Interviewer: The target is a Fido domain-containing protein: MIYLTIEEVYFLHELSLQKAGGRPGVRDFTLIHSAVSRPAATFAGIDLYKDIYQKGAALIHSLILNHPFEDANKRTGFFSLNAFFHKNGYELKFTENEGIKLCLKIENKSYSFKNIASWLKKNTRKI

The starting design is a 66-residue minibinder: MKPKLTNEFRDLIIIYFTGTYKSEKERKEIKKKVYEILKYGIKYGLLSDVILKFLKNHPDFADLFN

Designer: All structures and binding outcomes here are computed predictions, not experimental findings.

Interviewer: Phe17, in the binder's first helix, rests against target Phe11. Hypothetically, would Phe17Ile make binding worse or better?

Designer: Far worse, in the prediction. The mutant has no reliable placement on the target, suggesting that a smaller, branched side chain cannot replace the contact between aromatic rings.

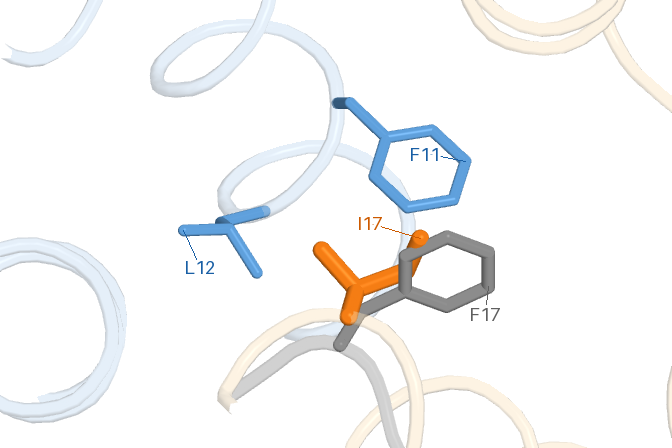
Phe17Ile near target Phe11 and Leu12, with the old side chain gray, the new one orange and target residues blue. In every panel, a dashed line is a polar contact in that particular model; only those that persist from model to model count as bonds in the text.

Interviewer: Binder Ser48, in a loop, touches and hydrogen-bonds to target Glu14. Is Ser48His worse at binding than the starting design?

Designer: Yes, it is predicted to be much worse. No convincing complex emerges. Histidine may be too bulky to reproduce serine's close hydrogen bond.

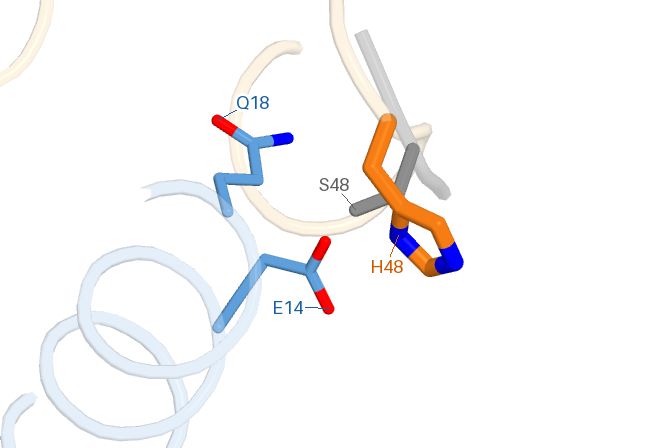
Ser48His beside target Glu14 and Gln18.

Interviewer: Binder Tyr21 touches and hydrogen-bonds to target His86, while Ile51, in the binder's third helix, meets target Phe11 and Glu14. Does Tyr21Phe/Ile51Val outperform the starting design?

Designer: No, it is predicted to underperform badly. Both residues keep their neighbors, but phenylalanine lacks the hydroxyl for the hydrogen bond. This pair alone cannot show which mutation is responsible.

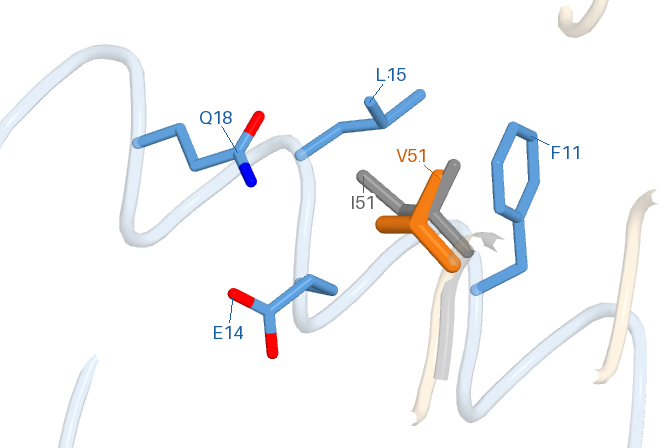
Ile51Val among target Phe11, Glu14, Leu15 and Gln18.

Interviewer: Would Tyr21Arg, replacing that same partner of target His86, make binding worse or better?

Designer: Far worse, as modelled. Arginine finds no lasting contact, and binder Thr20 loses its contact with target Asn82. The tyrosine probably helps seat this loop.

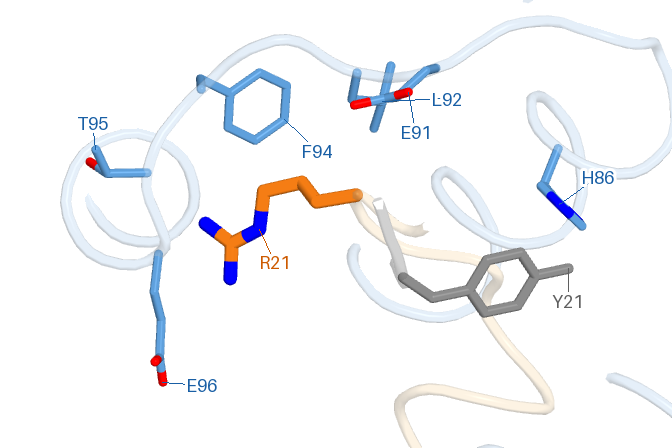
Tyr21Arg with target His86, Glu91, Phe94 and Glu96.

Interviewer: Is Ile51Val alone, at the contact with target Phe11 and Glu14, worse than the starting design?

Designer: Yes, predicted binding is worse. Valine touches the same residues, but with one carbon fewer it probably fills the space less well. The larger loss in the double mutant suggests that Tyr21Phe carries its own cost.

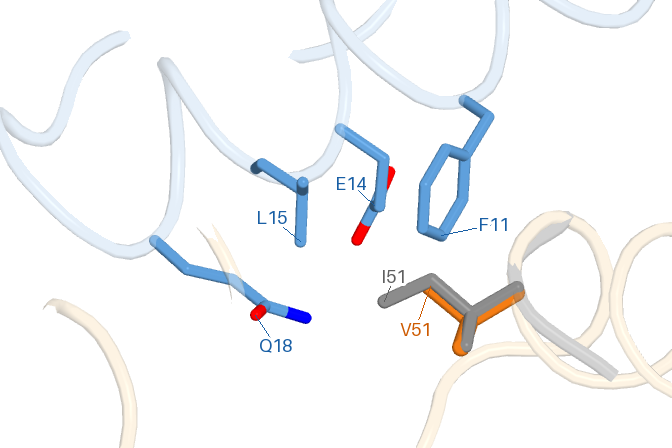
Ile51Val with target Phe11, Glu14, Leu15 and Gln18.

Interviewer: Binder Val50, in the third helix, lies against target Tyr10 and Glu14. Does Val50Met outperform the starting design?

Designer: No, its computed binding falls far short. Methionine keeps the contact with target Tyr10 but loses Glu14, so a compact side chain may fit better than a long, flexible one.

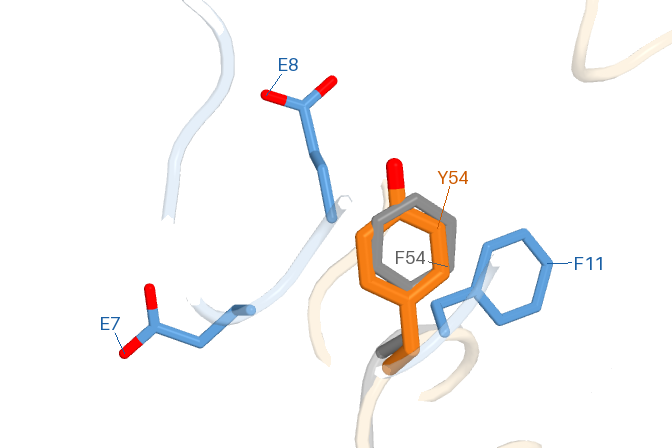
Phe54Y

Interviewer: Let us put those last mutants in their proper order, since a double mutant comes before Val50Met. Binder Arg10 touches target Gln18 and hydrogen-bonds to its backbone, while binder Phe54 meets target Glu8 and Phe11. Would Arg10Glu/Phe54Tyr make binding worse or better?

Designer: Worse, by prediction. Binder Glu10 touches target Gln18 and Lys19 without the hydrogen bond, Tyr54 keeps the old ring's partners, and binder Ile51 gains contact with target Leu15. Losing arginine's hydrogen bond may matter, but neither mutation is isolated here.

Interviewer: And with Val50Met also set aside, which design carries forward?

Designer: The starting design remains the best design so far.

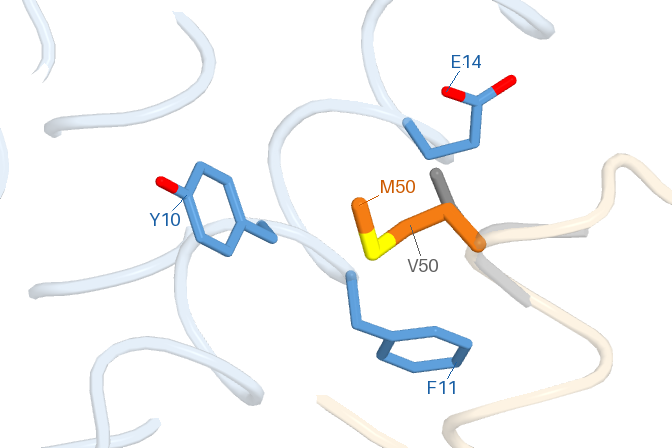
Val50Met near target Tyr10, Phe11 and Glu14.

Interviewer: The binder's own Glu8, in its first helix, has no stable target contact. Is Glu8Lys worse at binding?

Designer: No, it is predicted to be better, and becomes the best design so far. Lysine has no stable contact either, so contacts do not explain the gain. The charge reversal might act at a distance or within the binder.

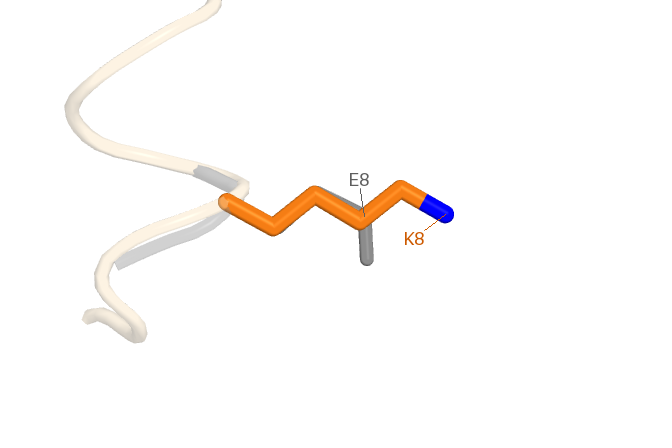
Glu8Lys, with no target residue close enough to draw.

Interviewer: With Glu8Lys carried forward, does Ser48Arg, replacing the serine that hydrogen-bonds to target Glu14, outperform the best design so far?

Designer: No, it underperforms greatly in the prediction, even though arginine touches target Glu14 and forms a salt bridge with it. Size and geometry seem to matter more here than opposite charge.

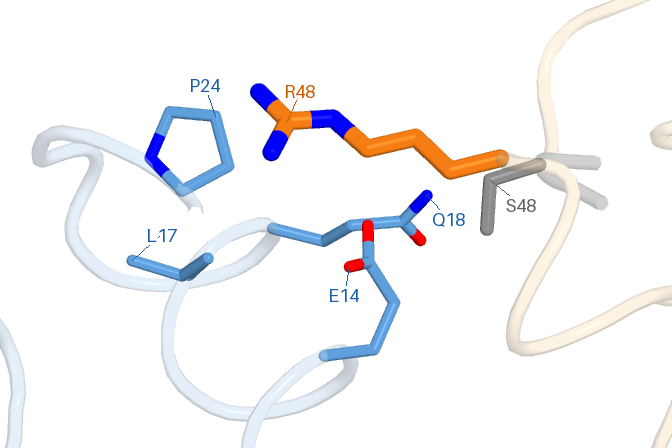
Ser48Arg with target Glu14, Leu17, Gln18 and Pro24.

Interviewer: Binder Thr20, in a loop, sits against target Asn82. Would Thr20Asn make binding worse or better?

Designer: Worse, as computed. The new asparagine holds no steady contact with the target. Threonine's branched shape and methyl group may provide a fit that the more polar amide cannot.

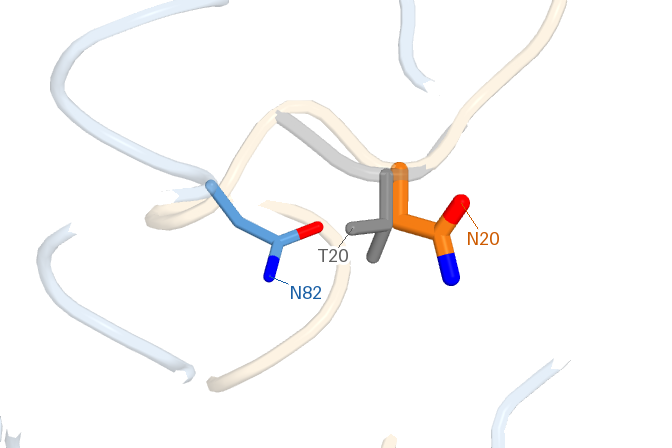
Thr20Asn beside target Asn82.

Interviewer: Back at the serine bonded to target Glu14, is Ser48Lys worse than the best design so far?

Designer: Yes, predicted binding is far worse. Lysine touches that glutamate without a hydrogen bond or salt bridge. Histidine, arginine and lysine all lose heavily, which suggests that this spot favors serine's small size and hydroxyl.

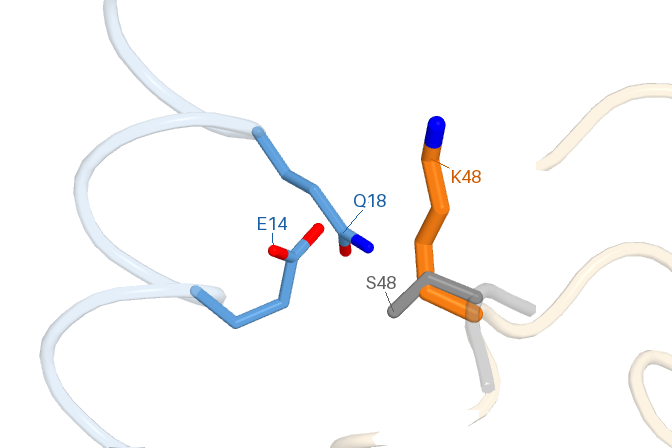
Ser48Lys near target Glu14 and Gln18.

Interviewer: Binder Ile14, in the first helix, nestles against target Leu15, Lys19 and Phe79, and binder Val50 against target Tyr10 and Glu14. Does Ile14Met/Val50Arg outperform the best design so far?

Designer: No, it is expected to bind far less well, and its position on the target is uncertain. Both mutations replace branched side chains with longer ones and could disturb packing, but their effects cannot be separated.

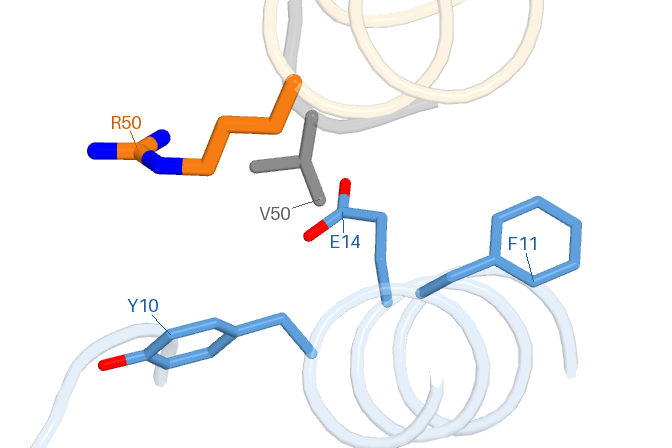
Val50Arg, overlaid on the earlier design's pose, with target Tyr10, Phe11 and Glu14.

Interviewer: Binder Arg10 now lies against target Gln18, hydrogen-bonding to its backbone and side chain. Would Arg10Trp make binding worse or better?

Designer: Better, according to the prediction, so it joins Glu8Lys. Tryptophan gives up those hydrogen bonds but spreads across target Leu15, Gln18 and Lys19. Its broad ring probably compensates by covering the leucine and the carbon stretches of the two polar side chains.

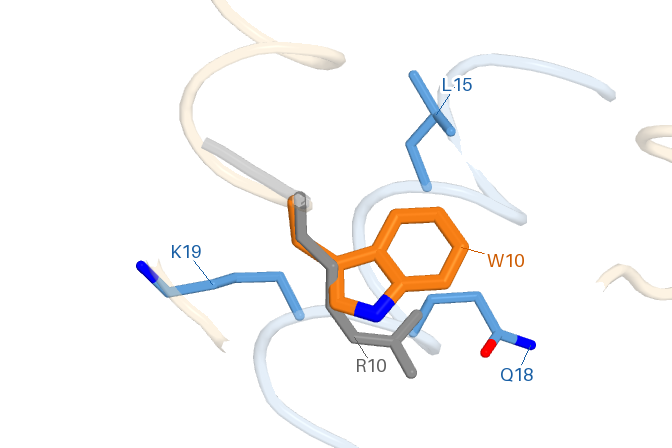
Arg10Trp with target Leu15, Gln18 and Lys19.

Interviewer: Binder Leu5, in a loop, and Phe9, in the first helix, make no persistent target contact. Is Leu5Ile/Phe9Asp worse than the best design so far?

Designer: No, modelled binding is better, and both mutations are kept. Neither new residue settles against the target, so contacts leave this unexplained. An effect on the binder's own fold is possible, and neither mutation can take the credit alone.

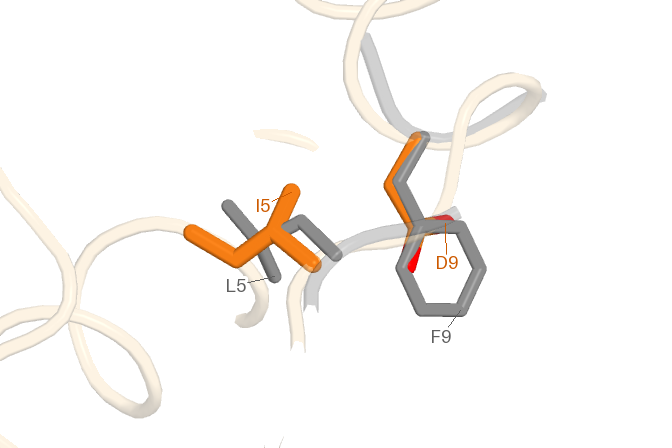
Leu5Ile/Phe9Asp, with no target residue near enough to show.

Interviewer: Binder Trp10 now covers target Leu15 and Gln18, and binder Ile51 still meets target Phe11 and Glu14. Does Trp10Asp/Ile51His outperform the best design so far?

Designer: No, it is predicted to underperform severely, with no dependable bound arrangement. Putting polar groups at two packing positions probably removes hydrophobic contact, though either mutation could dominate.

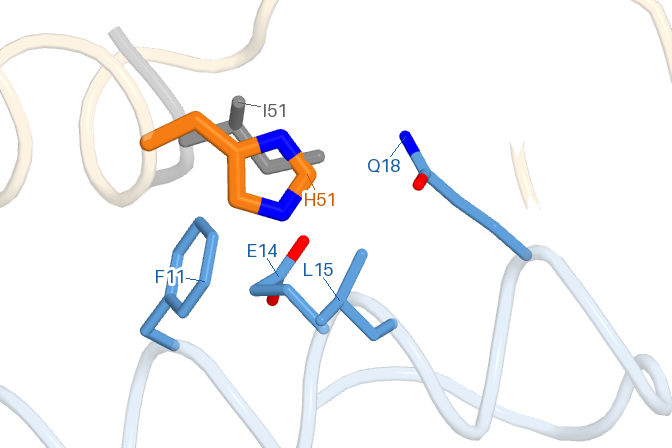
Ile51His among target Phe11, Glu14, Leu15 and Gln18.

Interviewer: Binder Ile14 contacts target Leu15, Lys19 and Phe79, and binder Ile51 contacts target Phe11 and Glu14. Would Ile14Asn/Ile51Met make binding worse or better?

Designer: Much worse, as modelled. Binder Asn14 retains only target Phe79, Met51 keeps isoleucine's partners, and binder Leu55 picks up target Phe11. Lost hydrophobic packing at position 14 is a plausible cause, but it is not isolated.

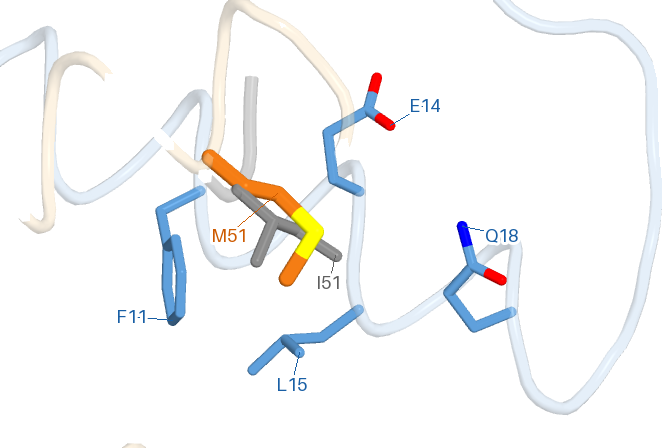
Ile51Met near target Phe11, Glu14, Leu15 and Gln18.

Interviewer: Is Phe17Leu, replacing the binder ring that rests on target Phe11, worse than the best design so far?

Designer: Yes, far worse in the prediction, and no clear binding mode appears. Leucine and isoleucine are both hydrophobic and both lose, so the size and flat shape of the ring seem important.

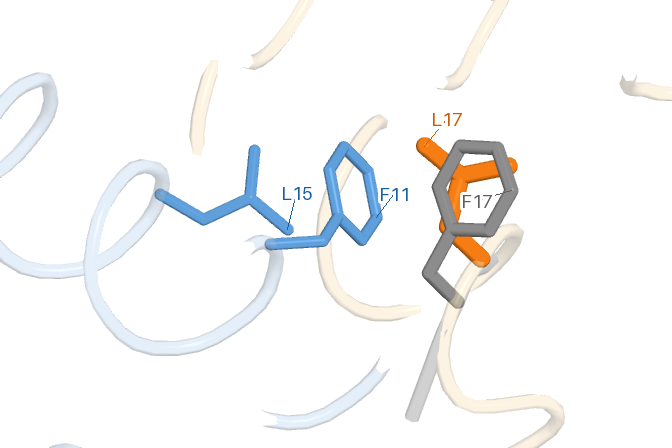
Phe17Leu beside target Phe11 and Leu15.

Interviewer: Binder Phe54, in the third helix, touches target Glu8 and Phe11. Does Phe54Tyr alone outperform the best design so far?

Designer: No, they are predicted to perform alike, so phenylalanine stays. Tyrosine keeps both contacts and adds target Glu7 without evident benefit. That points to Arg10Glu as the likely cost in the earlier pair, although the surrounding design has changed.

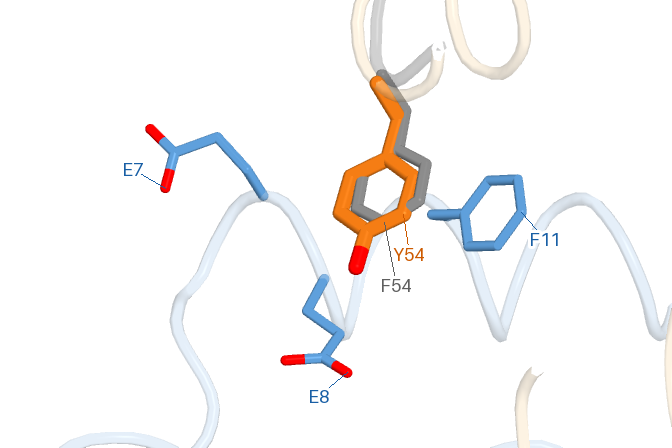
Phe54Tyr with target Glu7, Glu8 and Phe11.

Interviewer: Which design is best overall?

Designer: The one carrying Leu5Ile/Glu8Lys/Phe9Asp/Arg10Trp. It is predicted to bind far better than the start, with a confidently modelled interface. Its sequence is: MKPKITNKDWDLIIIYFTGTYKSEKERKEIKKKVYEILKYGIKYGLLSDVILKFLKNHPDFADLFN

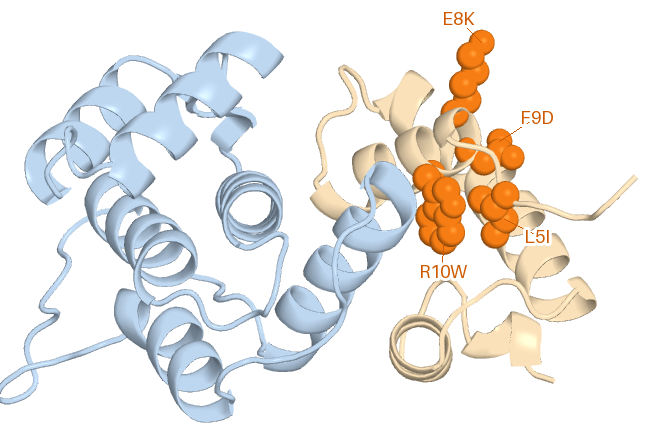
The whole final complex, with the target pale blue, the binder pale orange and side chains that differ from the start as orange spheres.

Interviewer: What does this target want from a binder?

Designer: The predictions favor hydrophobic cover over target Phe11, Leu15 and Phe79. On the binder, that means tryptophan at 10, phenylalanine at 17, isoleucine at 51 and probably 14, compact valine at 50, and phenylalanine or tyrosine at 54. In the binder's loops, they favor Ser48 and Tyr21 hydrogen-bonding to target Glu14 and His86, with Thr20 against target Asn82. Binder Ile13 and Thr18 add packing and Asp11 forms a salt bridge with target Lys19, though no mutant probes these three.

Away from the interface, the predictions favor binder Lys8 and the Ile5 and Asp9 pair. They argue against swapping the ring at 17 for an aliphatic side chain, putting large or basic residues at 48, lengthening 50, shortening 51, or giving up the loop contacts at 20 and 21.